Designing a minibinder against an Xre/MbcA/ParS-like antitoxin protein

The target is the antitoxin Xre/MbcA/ParS-like toxin-binding domain-containing protein from Burkholderiaceae.

Target sequence: MNSSNDLNQAAIDFLNELLGKGWPDDRGIAELVGISPRSAPEQSVSLAREAGLLLGVWSEPQRRFVYPEFQFDRFGTLRPEVAELLSILPDDGDRSGWRRAFWLYSPHALLHGSLPAEVFTKDPAWVLEVAQQEFYGDPLASW

Starting binder sequence: MTKEEEMLKIYFEGRKAYFEFLELVVLNPDLSPEEKEKAKKLLTKAKQGFEEYYQYEKEKEKQ

Backbone model:
Amino acid sequence: MNSSNDLNQAAIDFLNELLGKGWPDDRGIAELVGISPRSAPEQSVSLAREAGLLLGVWSEPQRRFVYPEFQFDRFGTLRPEVAELLSILPDDGDRSGWRRAFWLYSPHALLHGSLPAEVFTKDPAWVLEVAQQEFYGDPLASW
Amino acid sequence: MTKEEEMLKIYFEGRKAYFEFLELVVLNPDLSPEEKEKAKKLLTKAKQGFEEYYQYEKEKEKQ
């Protein structure tokens, strides 16, 4: 059995790998989707996050929210299934966004070991079905 | 409840424990000895649920 330091290190490595993907912050998202600088672009992004329309995760090193890229297509358009996915994934206690991000970036047996975030860019309906099965198929299920 | 549904429930409970483990370990940099013991129990529960589900799937594939 590995020591507790080894267990912590694997989890820290996972977090650092995700943060190392270079996910854009509020301003980066506003530029990607084309929000006018005159329209308070960073506030518009943060309001969408708070409304459950967009997943942001809190980057402790940067002291800001950053946004996983799976949510946007190659043209910078927010995928319409994101809000539906976020309505299925539990929100309890996950104000940092990391519980949902861990679900999205951890291998899933019902996706043949693939990441939900990766599958979502190709077949969002399959990811939605798996999420519903995991969280709505058992009325006692919660985070 | 079917056997498949039972095994999926075990798998999903393991995933819940795994995400609780990750949240505890990565979002709390200064774990107490008690929190380290909790993290170890959560990871053990996660691994047990994953192993039970994967063994069920392996045996189902033999049929």

All structures and binding effects here are computed rather than measured, so they may be mistaken.

1. What does Phe19 to Ile do in the binder's first helix? The candidate is expected to be a far weaker binder than the starting design, which remains the template. Phe19 rests against the target's Phe102, Trp103, Ser106 and Trp143, whereas the Ile version cannot be placed reliably on the target. In this template, a smaller, branched side chain seems a poor replacement for a ring among aromatic neighbours.

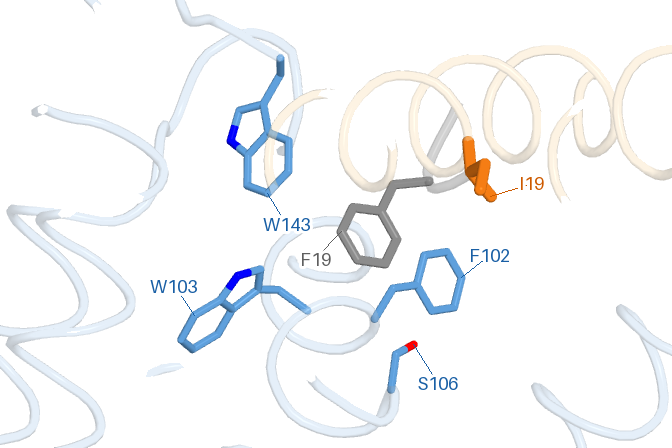
Phe19 to Ile, overlaid on the template's pose near target Phe102, Trp103, Ser106 and Trp143, with the old side chain gray, the new one orange and target residues blue. In every panel, a dashed line is a polar contact in that particular model; some don't hold up in repeat predictions, and the text doesn't count them.

2. How does Lys41 to Arg fare in the binder's second helix? It is about level by the score, and Lys stays. Both side chains are positively charged, and neither keeps a steady contact with the target. Elsewhere, binder Phe21 loses its contact with target Ala11, at no evident cost.

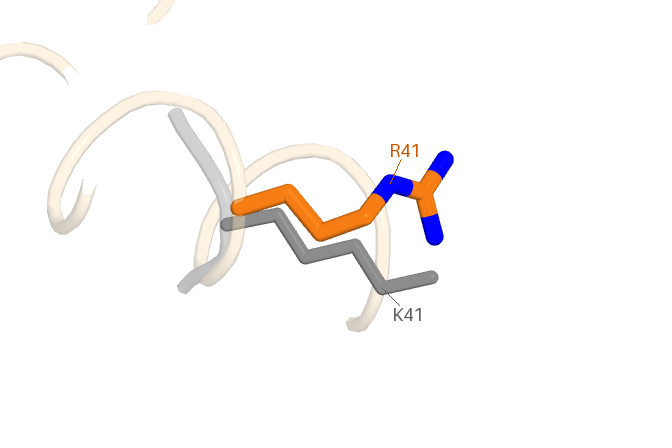
Lys41 to Arg, with no target residue near enough to draw.

3. What about Arg15 to His, in the binder's first helix? The predicted effect is strongly negative. Arg15 hydrogen-bonds to the backbone of target Pro107, lies against His108 and forms a salt bridge with Glu134. With His, no convincing bound arrangement emerges. Being shorter and mostly uncharged, it probably cannot do all three jobs.

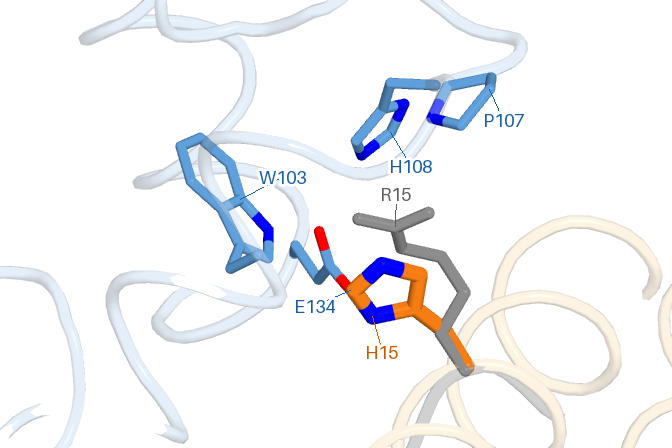
Arg15 to His, overlaid on the template's pose near target Trp103, Pro107, His108 and Glu134.

4. What happens with Arg15 to Asn? This candidate is inferior by the score. Asn hydrogen-bonds to target Glu134, but gives up the salt bridge and the contacts with Pro107 and His108. Binder Tyr11 now meets target His108, which apparently does not make up the difference.

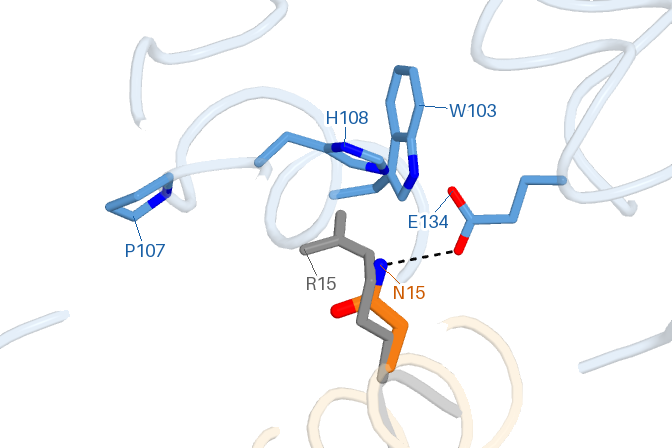
Arg15 to Asn beside target Trp103, Pro107, His108 and Glu134.

5. And Arg15 to Ala? The result is expected to be a much weaker binder, so Arg stays. The candidate has no dependable position on the target. A methyl group offers neither charge nor hydrogen bonds, which suggests that Arg's polar links help anchor the helix.

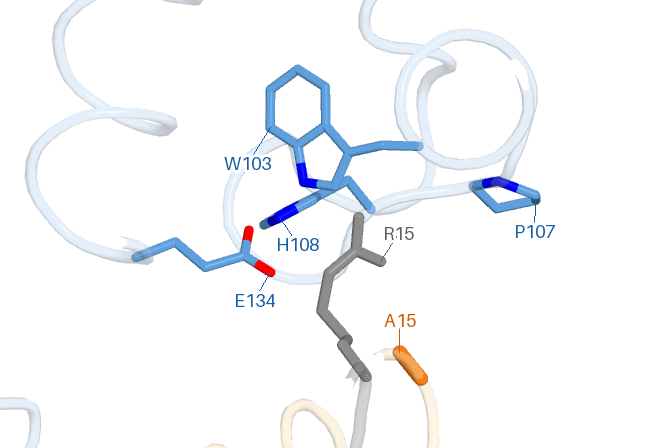
Arg15 to Ala beside target Trp103, Pro107, His108 and Glu134.

6. How does the binder respond to Tyr18 to His, a turn further along? The predicted effect is negative. Tyr18 only grazes target Ser106, and His has no lasting contact. Three contacts also disappear elsewhere: binder Phe21 with target Ala11, binder Val26 with target Phe102, and binder Leu43 with target Leu7. The larger ring may help position the residues that do the packing.

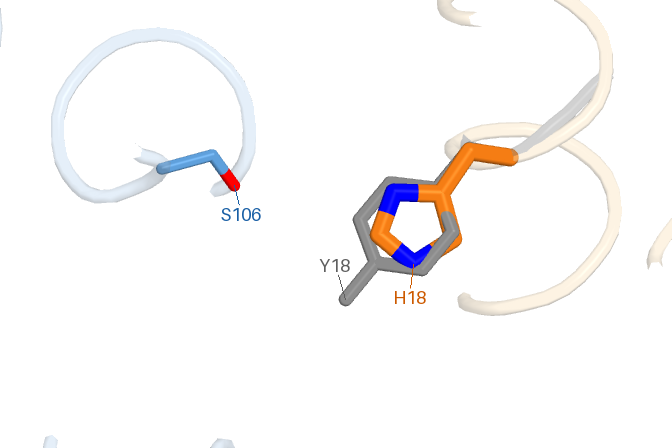
Tyr18 to His near target Ser106.

7. What comes of Lys16 to Val, on the same helix? The candidate is expected to be a weaker binder and is set aside. Lys16 lies against the target's Ser142 and Trp143, which Val hardly reaches. The long hydrocarbon stem of Lys probably supplies packing that a short hydrophobic side chain cannot.

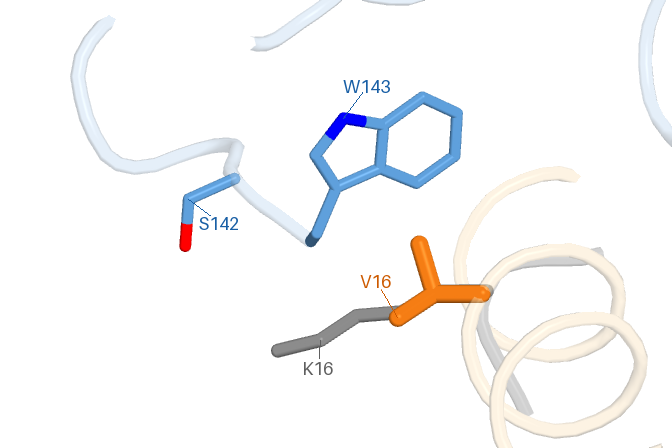
Lys16 to Val next to target Ser142 and Trp143.

8. What does Lys36 to Gln do in the binder's second helix? The candidate is superior by the score and becomes the template. Lys36 just brushes target Asn5, while Gln has no regular partner on the target. The substitution removes a positive charge at the edge of the interface, but the contacts do not explain the gain.

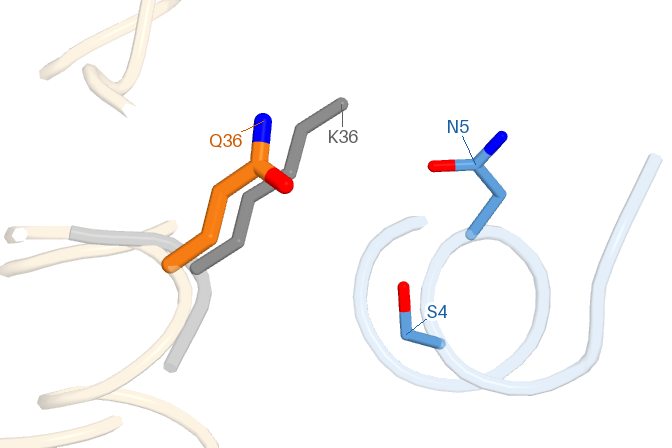
Lys36 to Gln near target Ser4 and Asn5.

9. How does Phe19 to Ile fare in a binder carrying Gln36? The predicted effect is strongly negative, and Phe stays. The ring still sits against target Phe102, Trp103, Ser106 and Trp143, and replacing it again leaves the binder's placement uncertain. Gln36 has left the partners of position 19 unchanged, which may be why the outcome repeats.

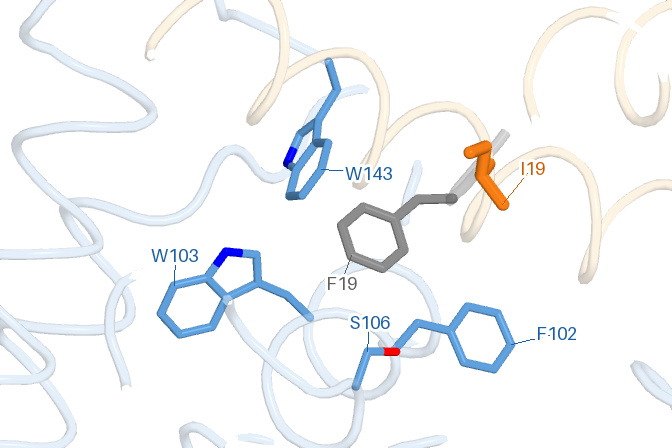
Phe19 to Ile, overlaid on the template's pose near target Phe102, Trp103, Ser106 and Trp143.

10. What about Glu23 to Leu, in the binder's first helix? This is expected to be a stronger binder, and it becomes the template. Glu23 leans on target Arg99 and forms a salt bridge with it, but also sits near the like charge of Asp94. Leu keeps the packing against Arg99 and adds target Trp98 and Phe102. Covering these aromatic side chains and removing the repulsion appear to outweigh the lost salt bridge.

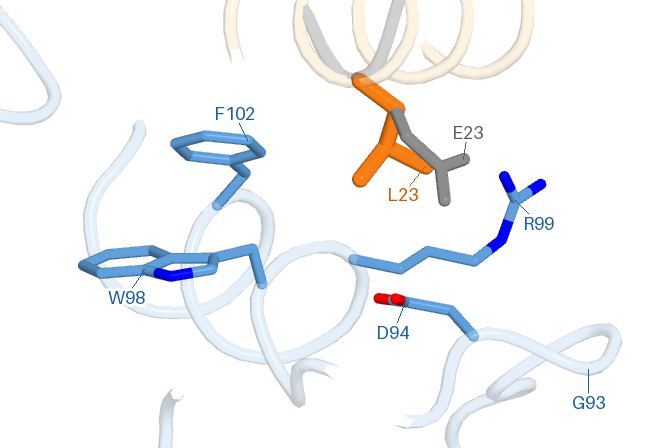
Glu23 to Leu among target Asp94, Trp98, Arg99 and Phe102.

11. What follows from Val26 to Ala, late in that helix? The predicted effect is roughly neutral, so Val is retained. Val26 touches target Ala11, Ile12, Leu15 and Phe102, of which Ala keeps only Ala11 and Leu15. Binder Lys40 also loses target Ser4, but binder Leu27 gains a contact with target Trp98, which may offset the losses.

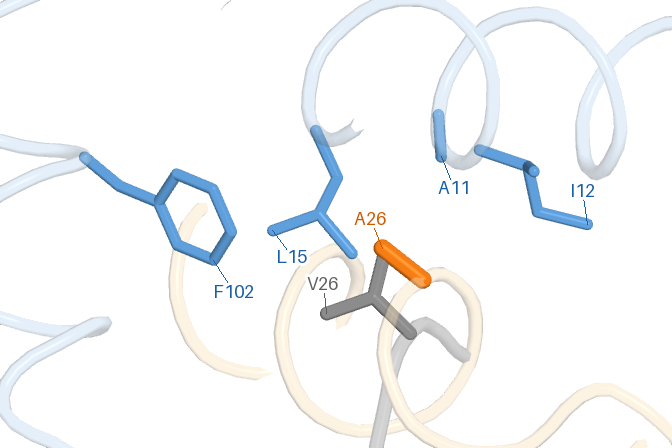
Val26 to Ala facing target Ala11, Ile12, Leu15 and Phe102.

12. How does Arg15 to Asn do in a binder with Leu23 and Gln36? It is far inferior by the score. Once more, a hydrogen bond to target Glu134 replaces Arg's wider network, and binder Lys40 also loses target Ser4. Binder Tyr11, Phe21 and Gln36 pick up target His108, Leu7 and Ser4, respectively, but these scattered contacts seem unable to compensate.

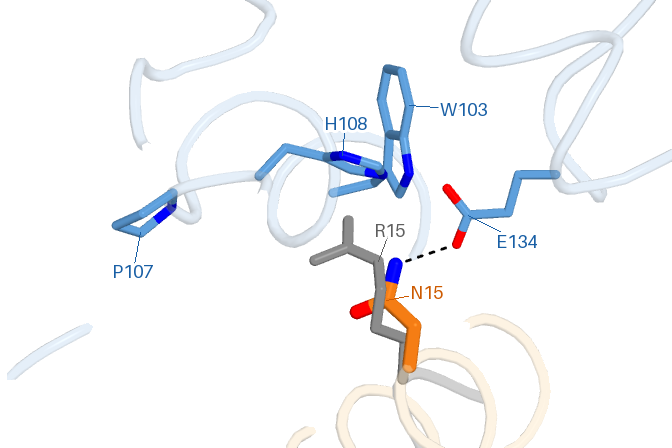
Arg15 to Asn near target Trp103, Pro107, His108 and Glu134.

13. What does Arg15 to Lys do? The candidate is expected to be a far weaker binder, and Arg stays. Lys only skims target Trp103, His108 and Glu134, with no salt bridge or backbone hydrogen bond. Binder Phe12 and Lys40 also lose target Gln133 and Ser4, respectively. Positive charge alone appears insufficient: the site probably needs the reach and multiple hydrogen-bond donors of Arg's guanidinium group.

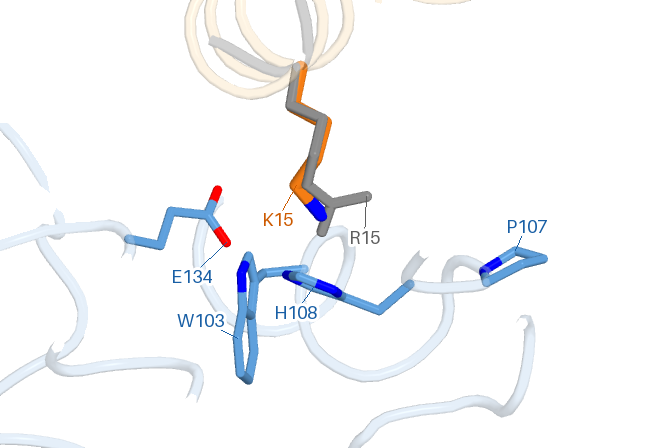
Arg15 to Lys near target Trp103, Pro107, His108 and Glu134.

14. What happens with Phe19 to Ile in a binder with Leu23 and Gln36? The predicted effect is positive, and the candidate becomes the template. Phe19 here contacts target Phe102, Trp103 and Ser106, but no longer Trp143, while Ile settles against Arg99, Phe102 and Trp103. Binder Arg15 gains a hydrogen bond to the backbone of target Trp103, and binder Glu20 forms a salt bridge with target Arg99, though it also nears the negative Asp92. Only Leu23 distinguishes this from the previous attempt. Its packing plausibly holds the helix well enough to accommodate Ile.

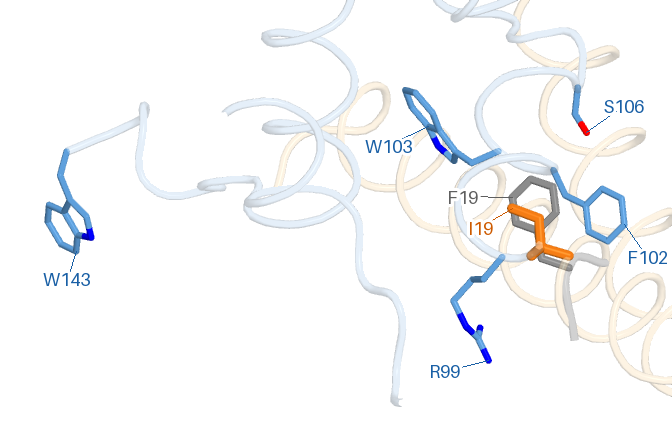
Phe19 to Ile among target Arg99, Phe102, Trp103, Ser106 and Trp143.

15. How does Phe21 to Trp fare in the binder's first helix? It is far inferior by the score and is dropped. Phe21 rests on target Ala11, while the Trp candidate yields no trustworthy complex. The larger ring may not fit against the target's helix, though no reliable contacts are available to confirm this.

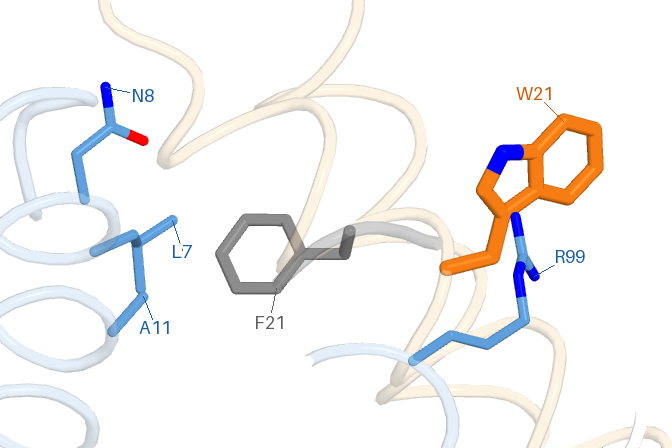
Phe21 to Trp, overlaid on the template's pose near target Leu7, Asn8, Ala11 and Arg99.

16. What does Val26 to Ala do in a binder that now carries Ile19? The predicted effect is strongly negative, so Val stays. Val26 fits against target Ala11, Leu15 and Phe102, and with Ala the bound position becomes uncertain. The same substitution is tolerated alongside Phe19. Since both binder positions touch target Phe102, shrinking both may remove too much packing.

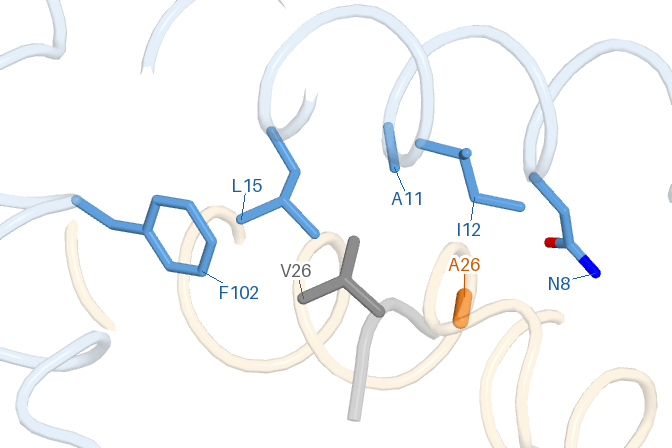
Val26 to Ala, overlaid on the template's pose near target Ala11, Ile12, Leu15 and Phe102.

The best design is candidate 14, which carries Lys36 to Gln, Glu23 to Leu and Phe19 to Ile. It is expected to be a far stronger binder than the starting design, and its interface is predicted with confidence.

Final binder sequence: MTKEEEMLKIYFEGRKAYIEFLLLVVLNPDLSPEEQEKAKKLLTKAKQGFEEYYQYEKEKEKQ

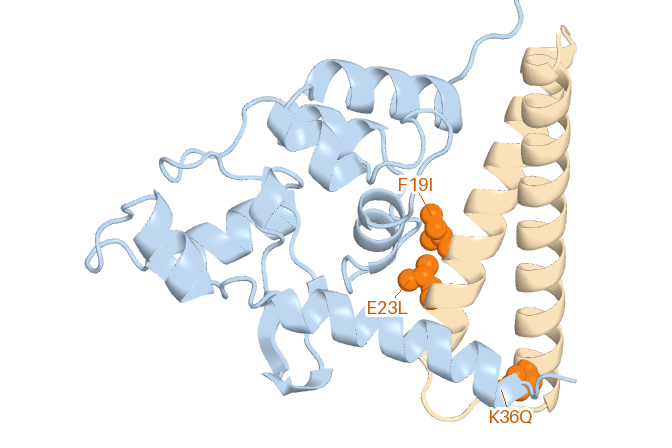
The whole final complex, with the target pale blue, the binder pale orange and the substituted side chains as orange spheres.

The predictions favor Arg at binder position 15, where it pairs with target Glu134 and bonds to the backbone of Trp103, Ser106 and Pro107. They also favor hydrophobic side chains along the same helix: binder Ile19, Leu22, Leu23 and Val26 surround target Phe102, and Phe21 meets target Ala11. Binder Leu8, Tyr11 and Phe12, which are not varied, cover target Ala109 and Leu110. Gln is preferred to Lys at binder position 36, for unclear reasons.

In the binder, the predictions argue against His, Asn, Ala or Lys at 15, Val at 16, His at 18 and Trp at 21. Other choices depend on their neighbours: Ile19 is favored only with Leu23 present, and once Ile19 is in place, Val26 should not shrink to Ala.